Nanobody substitutions against a clostridial L7ae-like protein

Target, a 50S ribosomal protein L7ae-like protein from Clostridia (possibly one domain of it): MQPDLQDVQFFVGLKQSTEAIKNGTAKKAYIANDADDHIRLPFVALCNEKGVPLEFCETKEKLGKDFGISVCAACAVILK

Starting nanobody (VHH, 120 residues): QVQLQESGGGLVQAGGSLRLSCAASGSTSNIRVMGWYRQAPGKEREFVAGILNTIYSVYADSVKGRFTISRDNDTVYLQMNSLKPEDTAVYYCAAREGGYSGSDPATIYWGQGTQVTVSS

Folding the sequences together gives this model.
């Protein structure tokens, strides 16, 4: 199926991102390299367990900016 | 309340390159997704490339590896390399509000289009 601008949707933040990965609705995930280990390590493990592609971003500040929010973000997902 | 202005179209020989630009103005604070569509004479408009802010890009299969989308604030670019006669079309910039899950996309804004002609 060809992509379309209408199909691009996302979550930012640990709670919603984790739920999307667990529920099988996440297409791709992002995690900040400077996220706390107690967030980052389980998040990476979950993505591996569920087979969700994961990209590492330099900082929480950059990840927040890249998703167009005014605050830092530890993680985010693109939805199916 | 969003206006899109394309530029960079023109005539180029096959194998050549062009870079399209599209500047958004007006009430742009909720524009998270921007992209490009194209329409050749007698064909339906088709998706070319899209970008979420600066982080996530998606391409039509026909342009993967040849086209690169990028974005700087409210300006989106399409770098078109290794152009083919089949790429000849009017290229339209598009911008969409939203994309945050739990909200419906509200409005897609369209530019007036810029002609790209690739001669053999």
């Amino acid at each position: 199926m060809q992509p379309d601008l209408q199909d691009v949707q996302f979550f930012v933040g640990l709670k919603q991102s984790t739920e999307a990965i667990k529920n099988g609705t996440a297409k791709k995930a992002y995690i900040a390299n400077d996220a706390d280990d107690h967030i980052r390590l389980p998040f990476v493990a979950l993505c591996n367990e569920k087979g969700v592609p994961l990209e590492f971003c330099e900082t929480k500040e950059k990840l927040g900016k890249d998703f167009g929010i005014s605050v830092c973000a530890a993680c985010a997902v693109i939805l199916k | 309340q969003v206006q899109l202005q394309e530029s960079g179209g023109g005539l180029v020989q096959a194998g050549g390159s062009l870079r399209l630009s599209c500047a958004a103005s007006g009430s742009t604070s909720n524009i998270r997704v921007m992209g490009w569509y194209r329409q050749a004479p007698g064909k339906e408009r088709e998706f070319v490339a899209g970008i979420l802010n600066t982080i996530y890009s998606v391409y039509a299969d026909s342009v993967k590896g040849r086209f690169t989308i990028s974005r700087d604030n409210d300006t989106v670019y399409l770098q078109m390399n290794s152009l083919k006669p089949e790429d000849t079309a009017v290229y339209y910039c598009a911008a969409r509000e939203g994309g945050y899950s739990g909200s419906d996309p509200a409005t897609i804004y369209w530019g007036q289009g810029t002609q790209v002609t690739v001669s053999s």

The site takes in the target's N-terminal stretch from P3 to F11, strand residues Y30 and I78, and the helix end at D66, F67 and G68. In the starting design, nanobody residues V33, Y37, F47 and R96 gather around the target's L5. CDR2 lies against the target's D66 and F67, and CDR3 runs alongside its F10. Numbering is sequential along each chain and follows no antibody scheme.

All structures and outcomes here are computed predictions, untested by experiment. Each candidate is made from the best design so far, called the parent, and compared with it. Substitutions are always in the nanobody.

Candidate 1. The T54→S variant is predicted to bind the target about as well as the parent. This CDR2 threonine only grazes the target's D66, and serine does the same. The methyl group that is lost appears to contribute little, and the parent is kept.

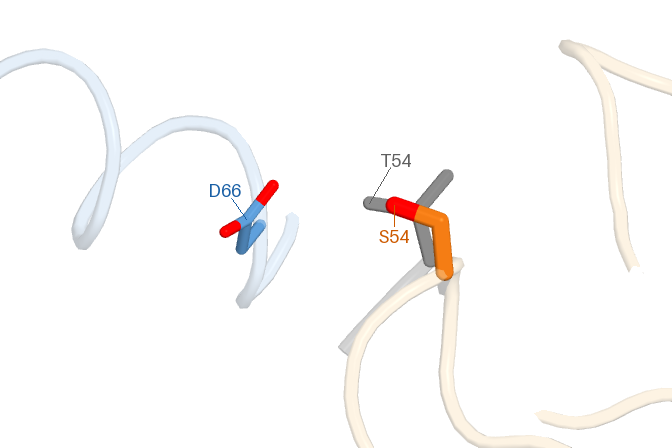
T54→S beside the target's D66, with the old side chain in gray, the new one in orange and target residues in blue. Only one of the repeated predictions is pictured each time, with dashes for its possible hydrogen bonds; the text counts only contacts that most of the models share.

Candidate 2. According to the structural model, R96→T decreases binding to the target. In the parent, this CDR3 arginine hydrogen bonds to the backbone of the target's L5 and V8 and rests against L5 and Q6. The variant cannot be placed with confidence. Threonine is probably too short to reach the backbone that arginine's long, donor-rich side chain holds, and R96 stays.

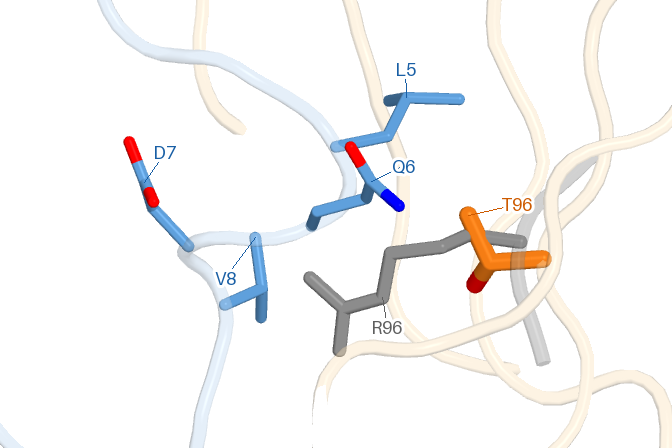
R96→T with the target's L5, Q6, D7 and V8.

Candidate 3. The Y56→D variant's predicted engagement with the target likely fades. The CDR2 tyrosine lies against the target's I78, whereas the aspartate variant has no reliable placement. A small, charged group is presumably a poor replacement for a broad ring on a hydrophobic strand residue. The substitution is dropped.

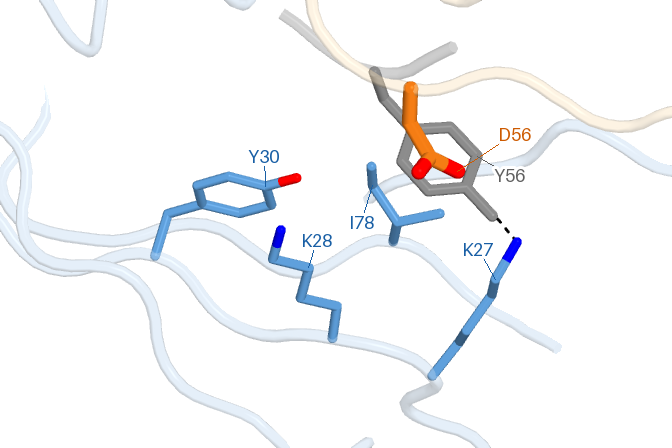
Y56→D with the target's K27, K28, Y30 and I78.

Candidate 4. Predicted binding after T54→I is about the same. Isoleucine skims the target's D66 just as threonine does. Trading the hydroxyl for more hydrocarbon finds no new partner, which suggests that this side chain sits at the edge of the interface. The parent is unchanged.

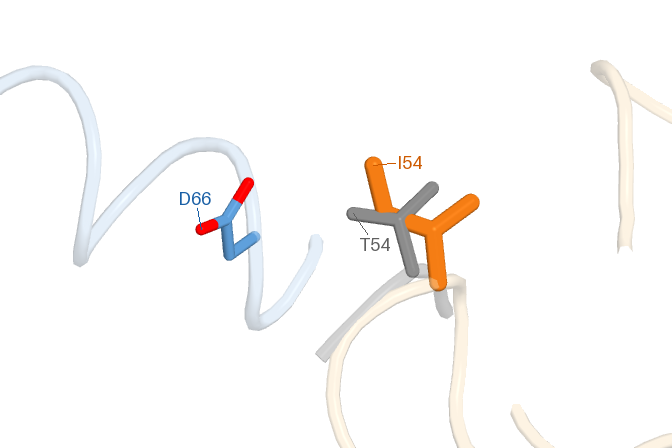
T54→I next to the target's D66.

Candidate 5. As a result of Y59→V, predicted affinity decreases. Y59, at the end of CDR2, makes only glancing contact with the target's P3, yet the valine variant yields no dependable model of the complex. So slight a contact does not explain the loss. Y59 is retained.

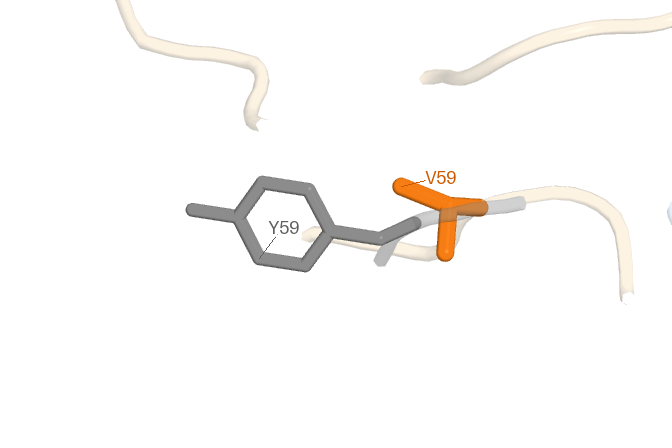
Y59→V, with no target residue near enough to be drawn.

Candidate 6. In the model, the T54→Y variant looks like a worse binder than the parent. Threonine's light touch on the target's D66 gives way to a complex whose arrangement is uncertain. Since serine and isoleucine are both tolerated, a large, rigid ring may be hard to fit beside the target's helix end. T54 stays.

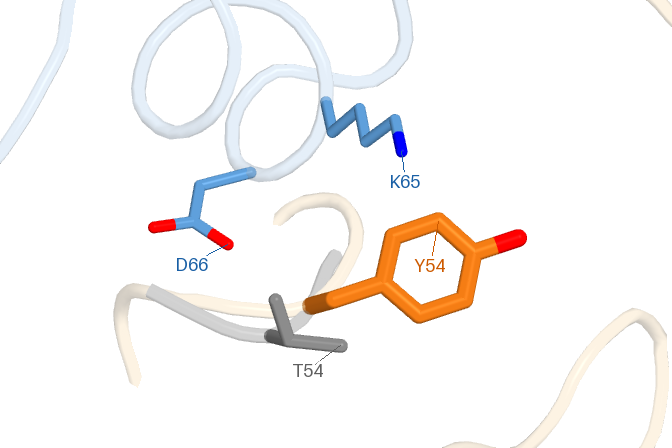
T54→Y with the target's K65 and D66.

Candidate 7. The N53→G variant is predicted to bind the target better. The CDR2 asparagine hydrogen bonds to the backbone of the target's D66 and F67 and leans on D66, while glycine only brushes D66, F67 and G68. Elsewhere, nanobody T54 gains a backbone-to-backbone hydrogen bond with the target's D66 and nanobody R32 gains contact with its I69, though R96 no longer rests against its L5. Removing the side chain may let the loop settle against the helix end through its own backbone. This candidate becomes the parent.

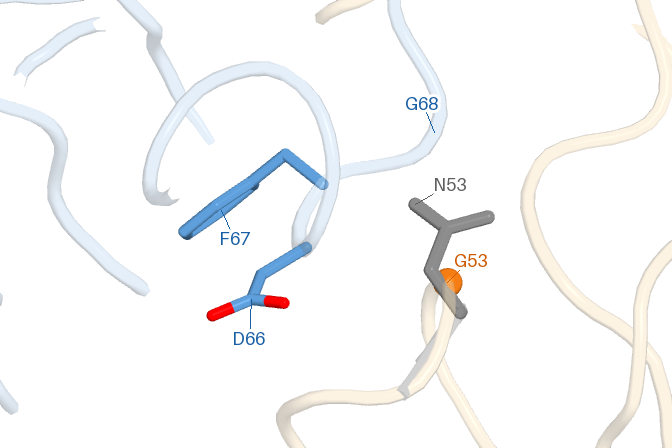
N53→G with the target's D66, F67 and G68.

Candidate 8. According to the structural model, T54→M/Y59→K leaves binding to the target essentially unaffected. Methionine keeps the backbone hydrogen bond with the target's D66 and adds contact with its K65. Lysine, like tyrosine, hardly reaches the target's P3. Position 59 thus seems not to need a ring, at least in this pairing, although the contacts do not show why lysine is tolerated and valine is not. Neither substitution is kept.

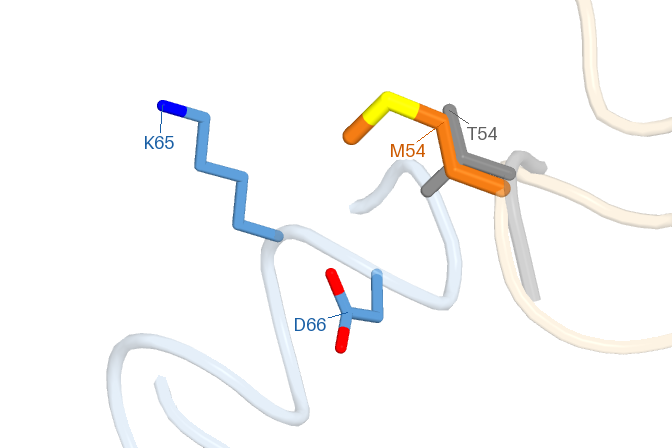
T54→M with the target's K65 and D66.

Candidate 9. The T54→V/A106→S variant's modelled engagement with the target likely remains steady. Valine preserves the backbone bond with the target's D66 and also lies against that residue. In CDR3, serine 106 makes the same backbone hydrogen bond to the target's Q6 as alanine. Both bonds use the nanobody's main chain, which may be why these modest side-chain changes matter little. The parent stands.

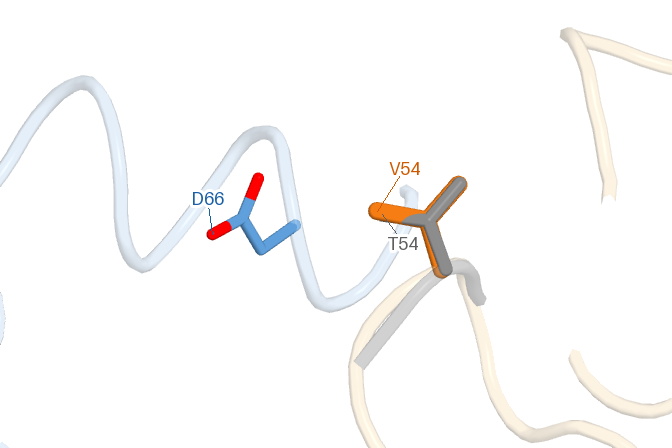
T54→V beside the target's D66.

Candidate 10. Binding after S101→D is predicted to be much the same. In the current parent, this CDR3 serine sits only loosely by the target's Q9, F10 and F11. Aspartate 101 makes a hydrogen bond through its backbone to the target's Q16. That bond does not use the carboxylate, and the added charge brings no evident benefit, so the substitution is not carried forward.

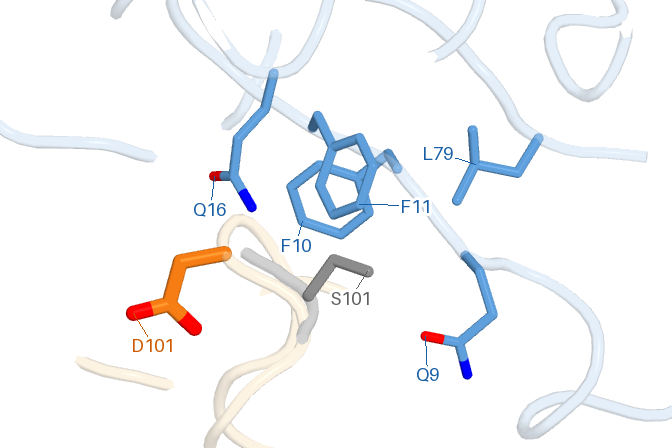
S101→D with the target's Q9, F10, F11, Q16 and L79.

Candidate 11. With V58→L, predicted affinity holds. The CDR2 valine is at the limit of contact with the target's V8, and the longer leucine reaches both P3 and V8. A hydrophobic side chain suits these nonpolar neighbors, but the extra contact yields no clear gain. The parent keeps V58.

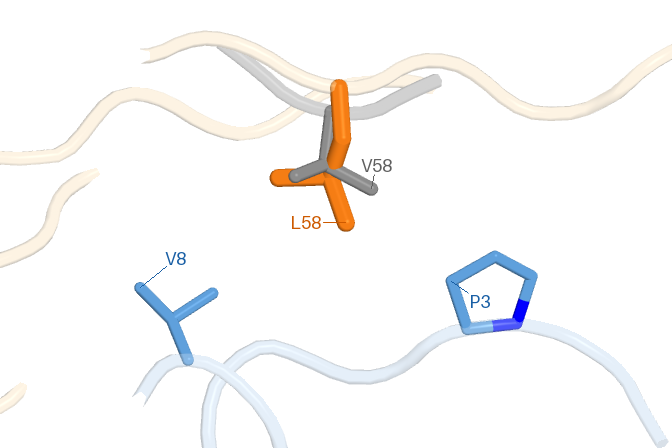
V58→L with the target's P3 and V8.

Candidate 12. The R96→H/S101→M variant looks, by prediction, like a far worse binder than the parent. R96 bonds to the backbone of the target's L5 and V8 and touches its Q6, while S101 lies loosely by its Q9 to F11. The variant has no trustworthy binding geometry. Histidine lacks arginine's reach and is the likelier cause, given candidate 2, but a bulky methionine at 101 may contribute. Both are discarded.

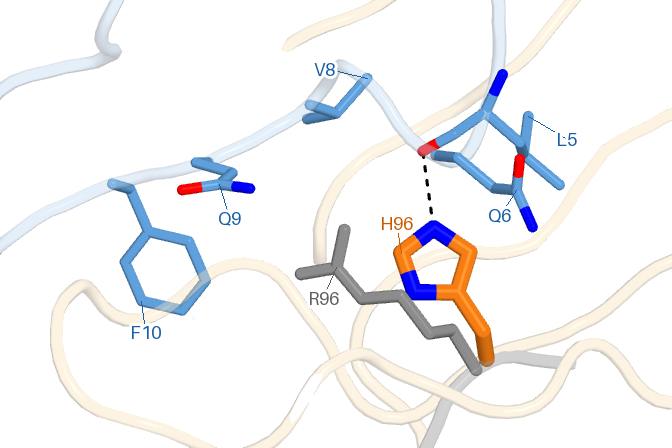
R96→H with the target's L5, Q6, V8, Q9 and F10.

Candidate 13. The Y56→I/A106→N variant is expected to bind the target far worse. In this parent, Y56 hydrogen bonds to the target's K27 as well as covering its I78, and A106 bonds through its backbone to the target's Q6. The variant's position on the target is unresolved. Isoleucine is hydrophobic but has neither ring nor hydroxyl, so the loss plausibly comes from position 56, in line with candidate 3. Asparagine's share cannot be separated, and the parent is kept.

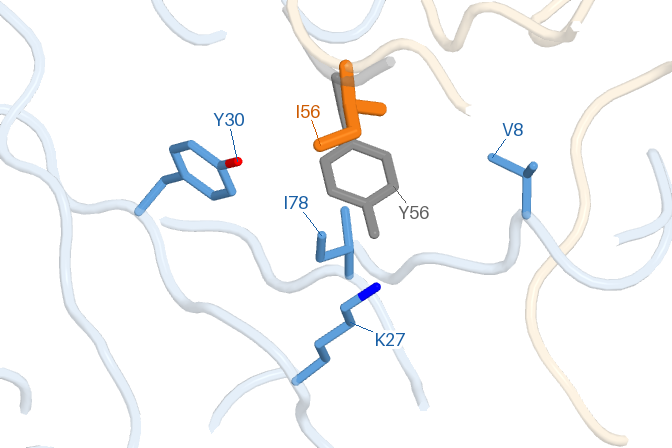
Y56→I with the target's V8, K27, Y30 and I78.

Candidate 14. According to the structural model, S101→A leaves binding to the target about where it is. Alanine fits against the target's Q9, F10 and F11 more closely than serine and forms a backbone-to-backbone hydrogen bond with F10. Meanwhile, nanobody R32 loses its contact with the target's F10. The gain and loss may cancel, and the serine hydroxyl appears dispensable. The parent is unchanged.

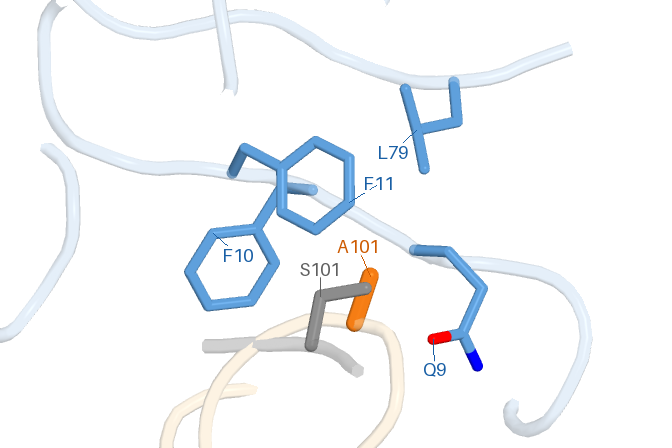
S101→A with the target's Q9, F10, F11 and L79.

Candidate 15. The I55→N/G99→S variant's predicted engagement with the target likely fades sharply. I55 in CDR2 nestles against the target's Y30, D66 and F67, while G99 in CDR3 just grazes its F10. No convincing complex emerges for the variant. A polar amide probably suits the two aromatic rings poorly, and a side chain at 99 could also constrain the loop. Neither substitution is tested alone, and neither is kept.

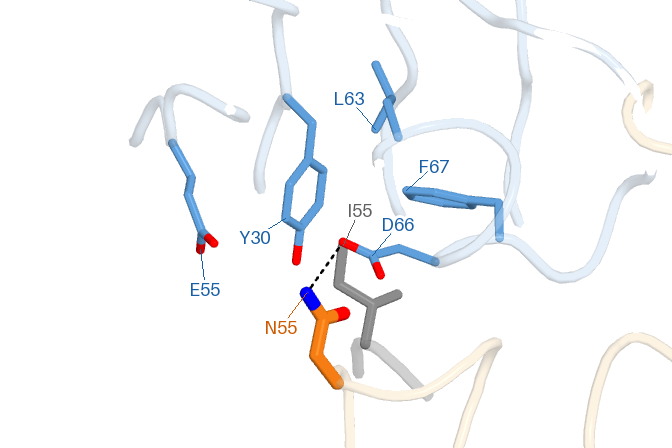
I55→N with the target's Y30, L63, D66 and F67.

Candidate 16. Modelled binding after G53→Y/Y56→R is far weaker. G53 sits lightly against the target's D66 to G68, and Y56 engages its K27 and I78. The variant cannot be positioned reliably. A ring at 53 may crowd the helix end, while arginine at 56 removes an aromatic surface and brings positive charge near the target's K27. Either or both could be responsible, and the parent stands.

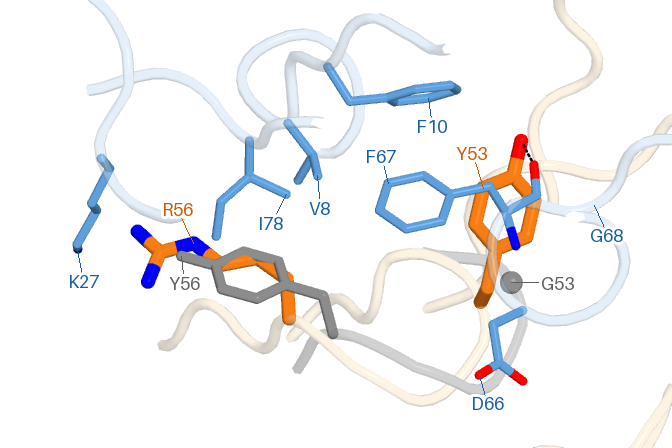
G53→Y/Y56→R with the target's F10, K27, D66, F67, G68 and I78.

Candidate 17. As a result of S101→G/A106→Q, predicted affinity increases. Glycine lightly touches the target's F10, F11 and Q16, where serine skims Q9, F10 and F11. Glutamine 106 retains the backbone hydrogen bond to the target's Q6 and adds a hydrogen bond to its Q9. The long amide side chain may reach a partner that alanine and serine cannot, and glycine may help the loop adjust, but neither substitution can take the credit alone. Both pass into the new parent.

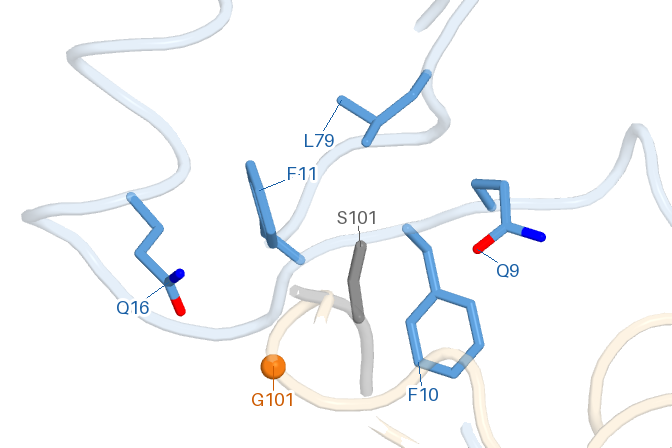
S101→G with the target's Q9, F10, F11, Q16 and L79.

Candidate 18. The V58→I variant looks like a better binder than the parent in the model. Valine here rests on the target's P3, whereas isoleucine lies against its V8, and nanobody R96 loses contact with the target's Q6. Isoleucine keeps valine's beta branch and adds a carbon, which may fit V8 better. The contacts alone do not explain why it helps when leucine, tried on an earlier parent, does not. The substitution is kept.

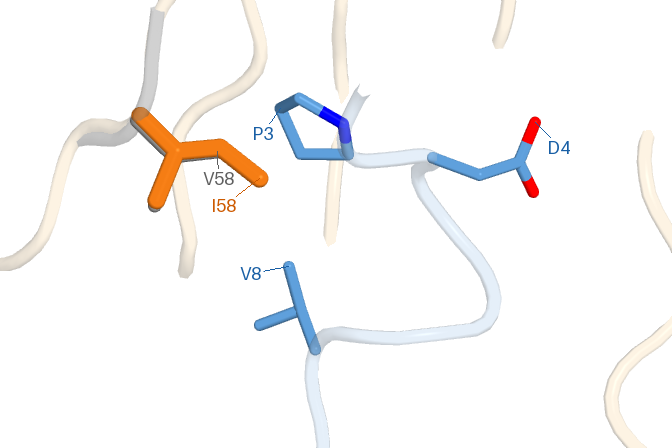
V58→I with the target's P3, D4 and V8.

Candidate 18 is the best design overall, carrying N53→G/V58→I/S101→G/A106→Q. It is predicted to bind far better than the starting nanobody, and its interface is modelled with moderate confidence.

Final sequence: QVQLQESGGGLVQAGGSLRLSCAASGSTSNIRVMGWYRQAPGKEREFVAGILGTIYSIYADSVKGRFTISRDNDTVYLQMNSLKPEDTAVYYCAAREGGYGGSDPQTIYWGQGTQVTVSS

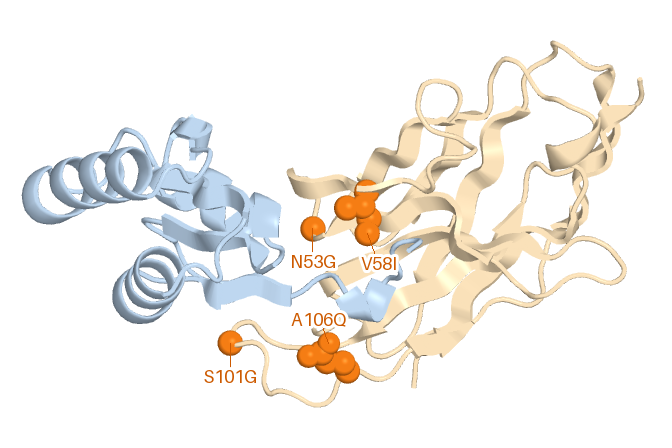
The final complex, with the target in pale blue, the nanobody in pale orange and the side chains that differ from the start as orange spheres.

The predictions favor a binder that covers the target's hydrophobic residues and hydrogen bonds to its exposed backbone. At the target's N-terminal stretch, that means arginine at nanobody position 96 to reach the backbone of L5 and V8, and isoleucine at 58 against V8. In CDR2, they favor tyrosine at 56 for the target's K27, K28 and I78, and glycine at 53, which leaves T54 bonded to the target's D66 backbone. Hydrophobic I55 against the target's Y30 and F67 also seems worth keeping, though it is only replaced as part of a pair. In CDR3, glycine at 101 and glutamine at 106 are favored together, bonding in the final model to the target's F10 backbone and Q9, respectively.

Nanobody V33, Y37 and F47 enclose the target's L5, while R32, L52 and Y100 surround its F10, but none of these is varied, so their importance is inferred from contacts alone. Position 54 accepts several nonaromatic side chains, and 101 accepts alanine or aspartate, without predicted gain. The predictions argue against shortening R96, replacing Y56, or putting tyrosine at 54 or valine at 59. On the less direct evidence of paired substitutions, they also discourage bulk at 53 and a polar residue at 55.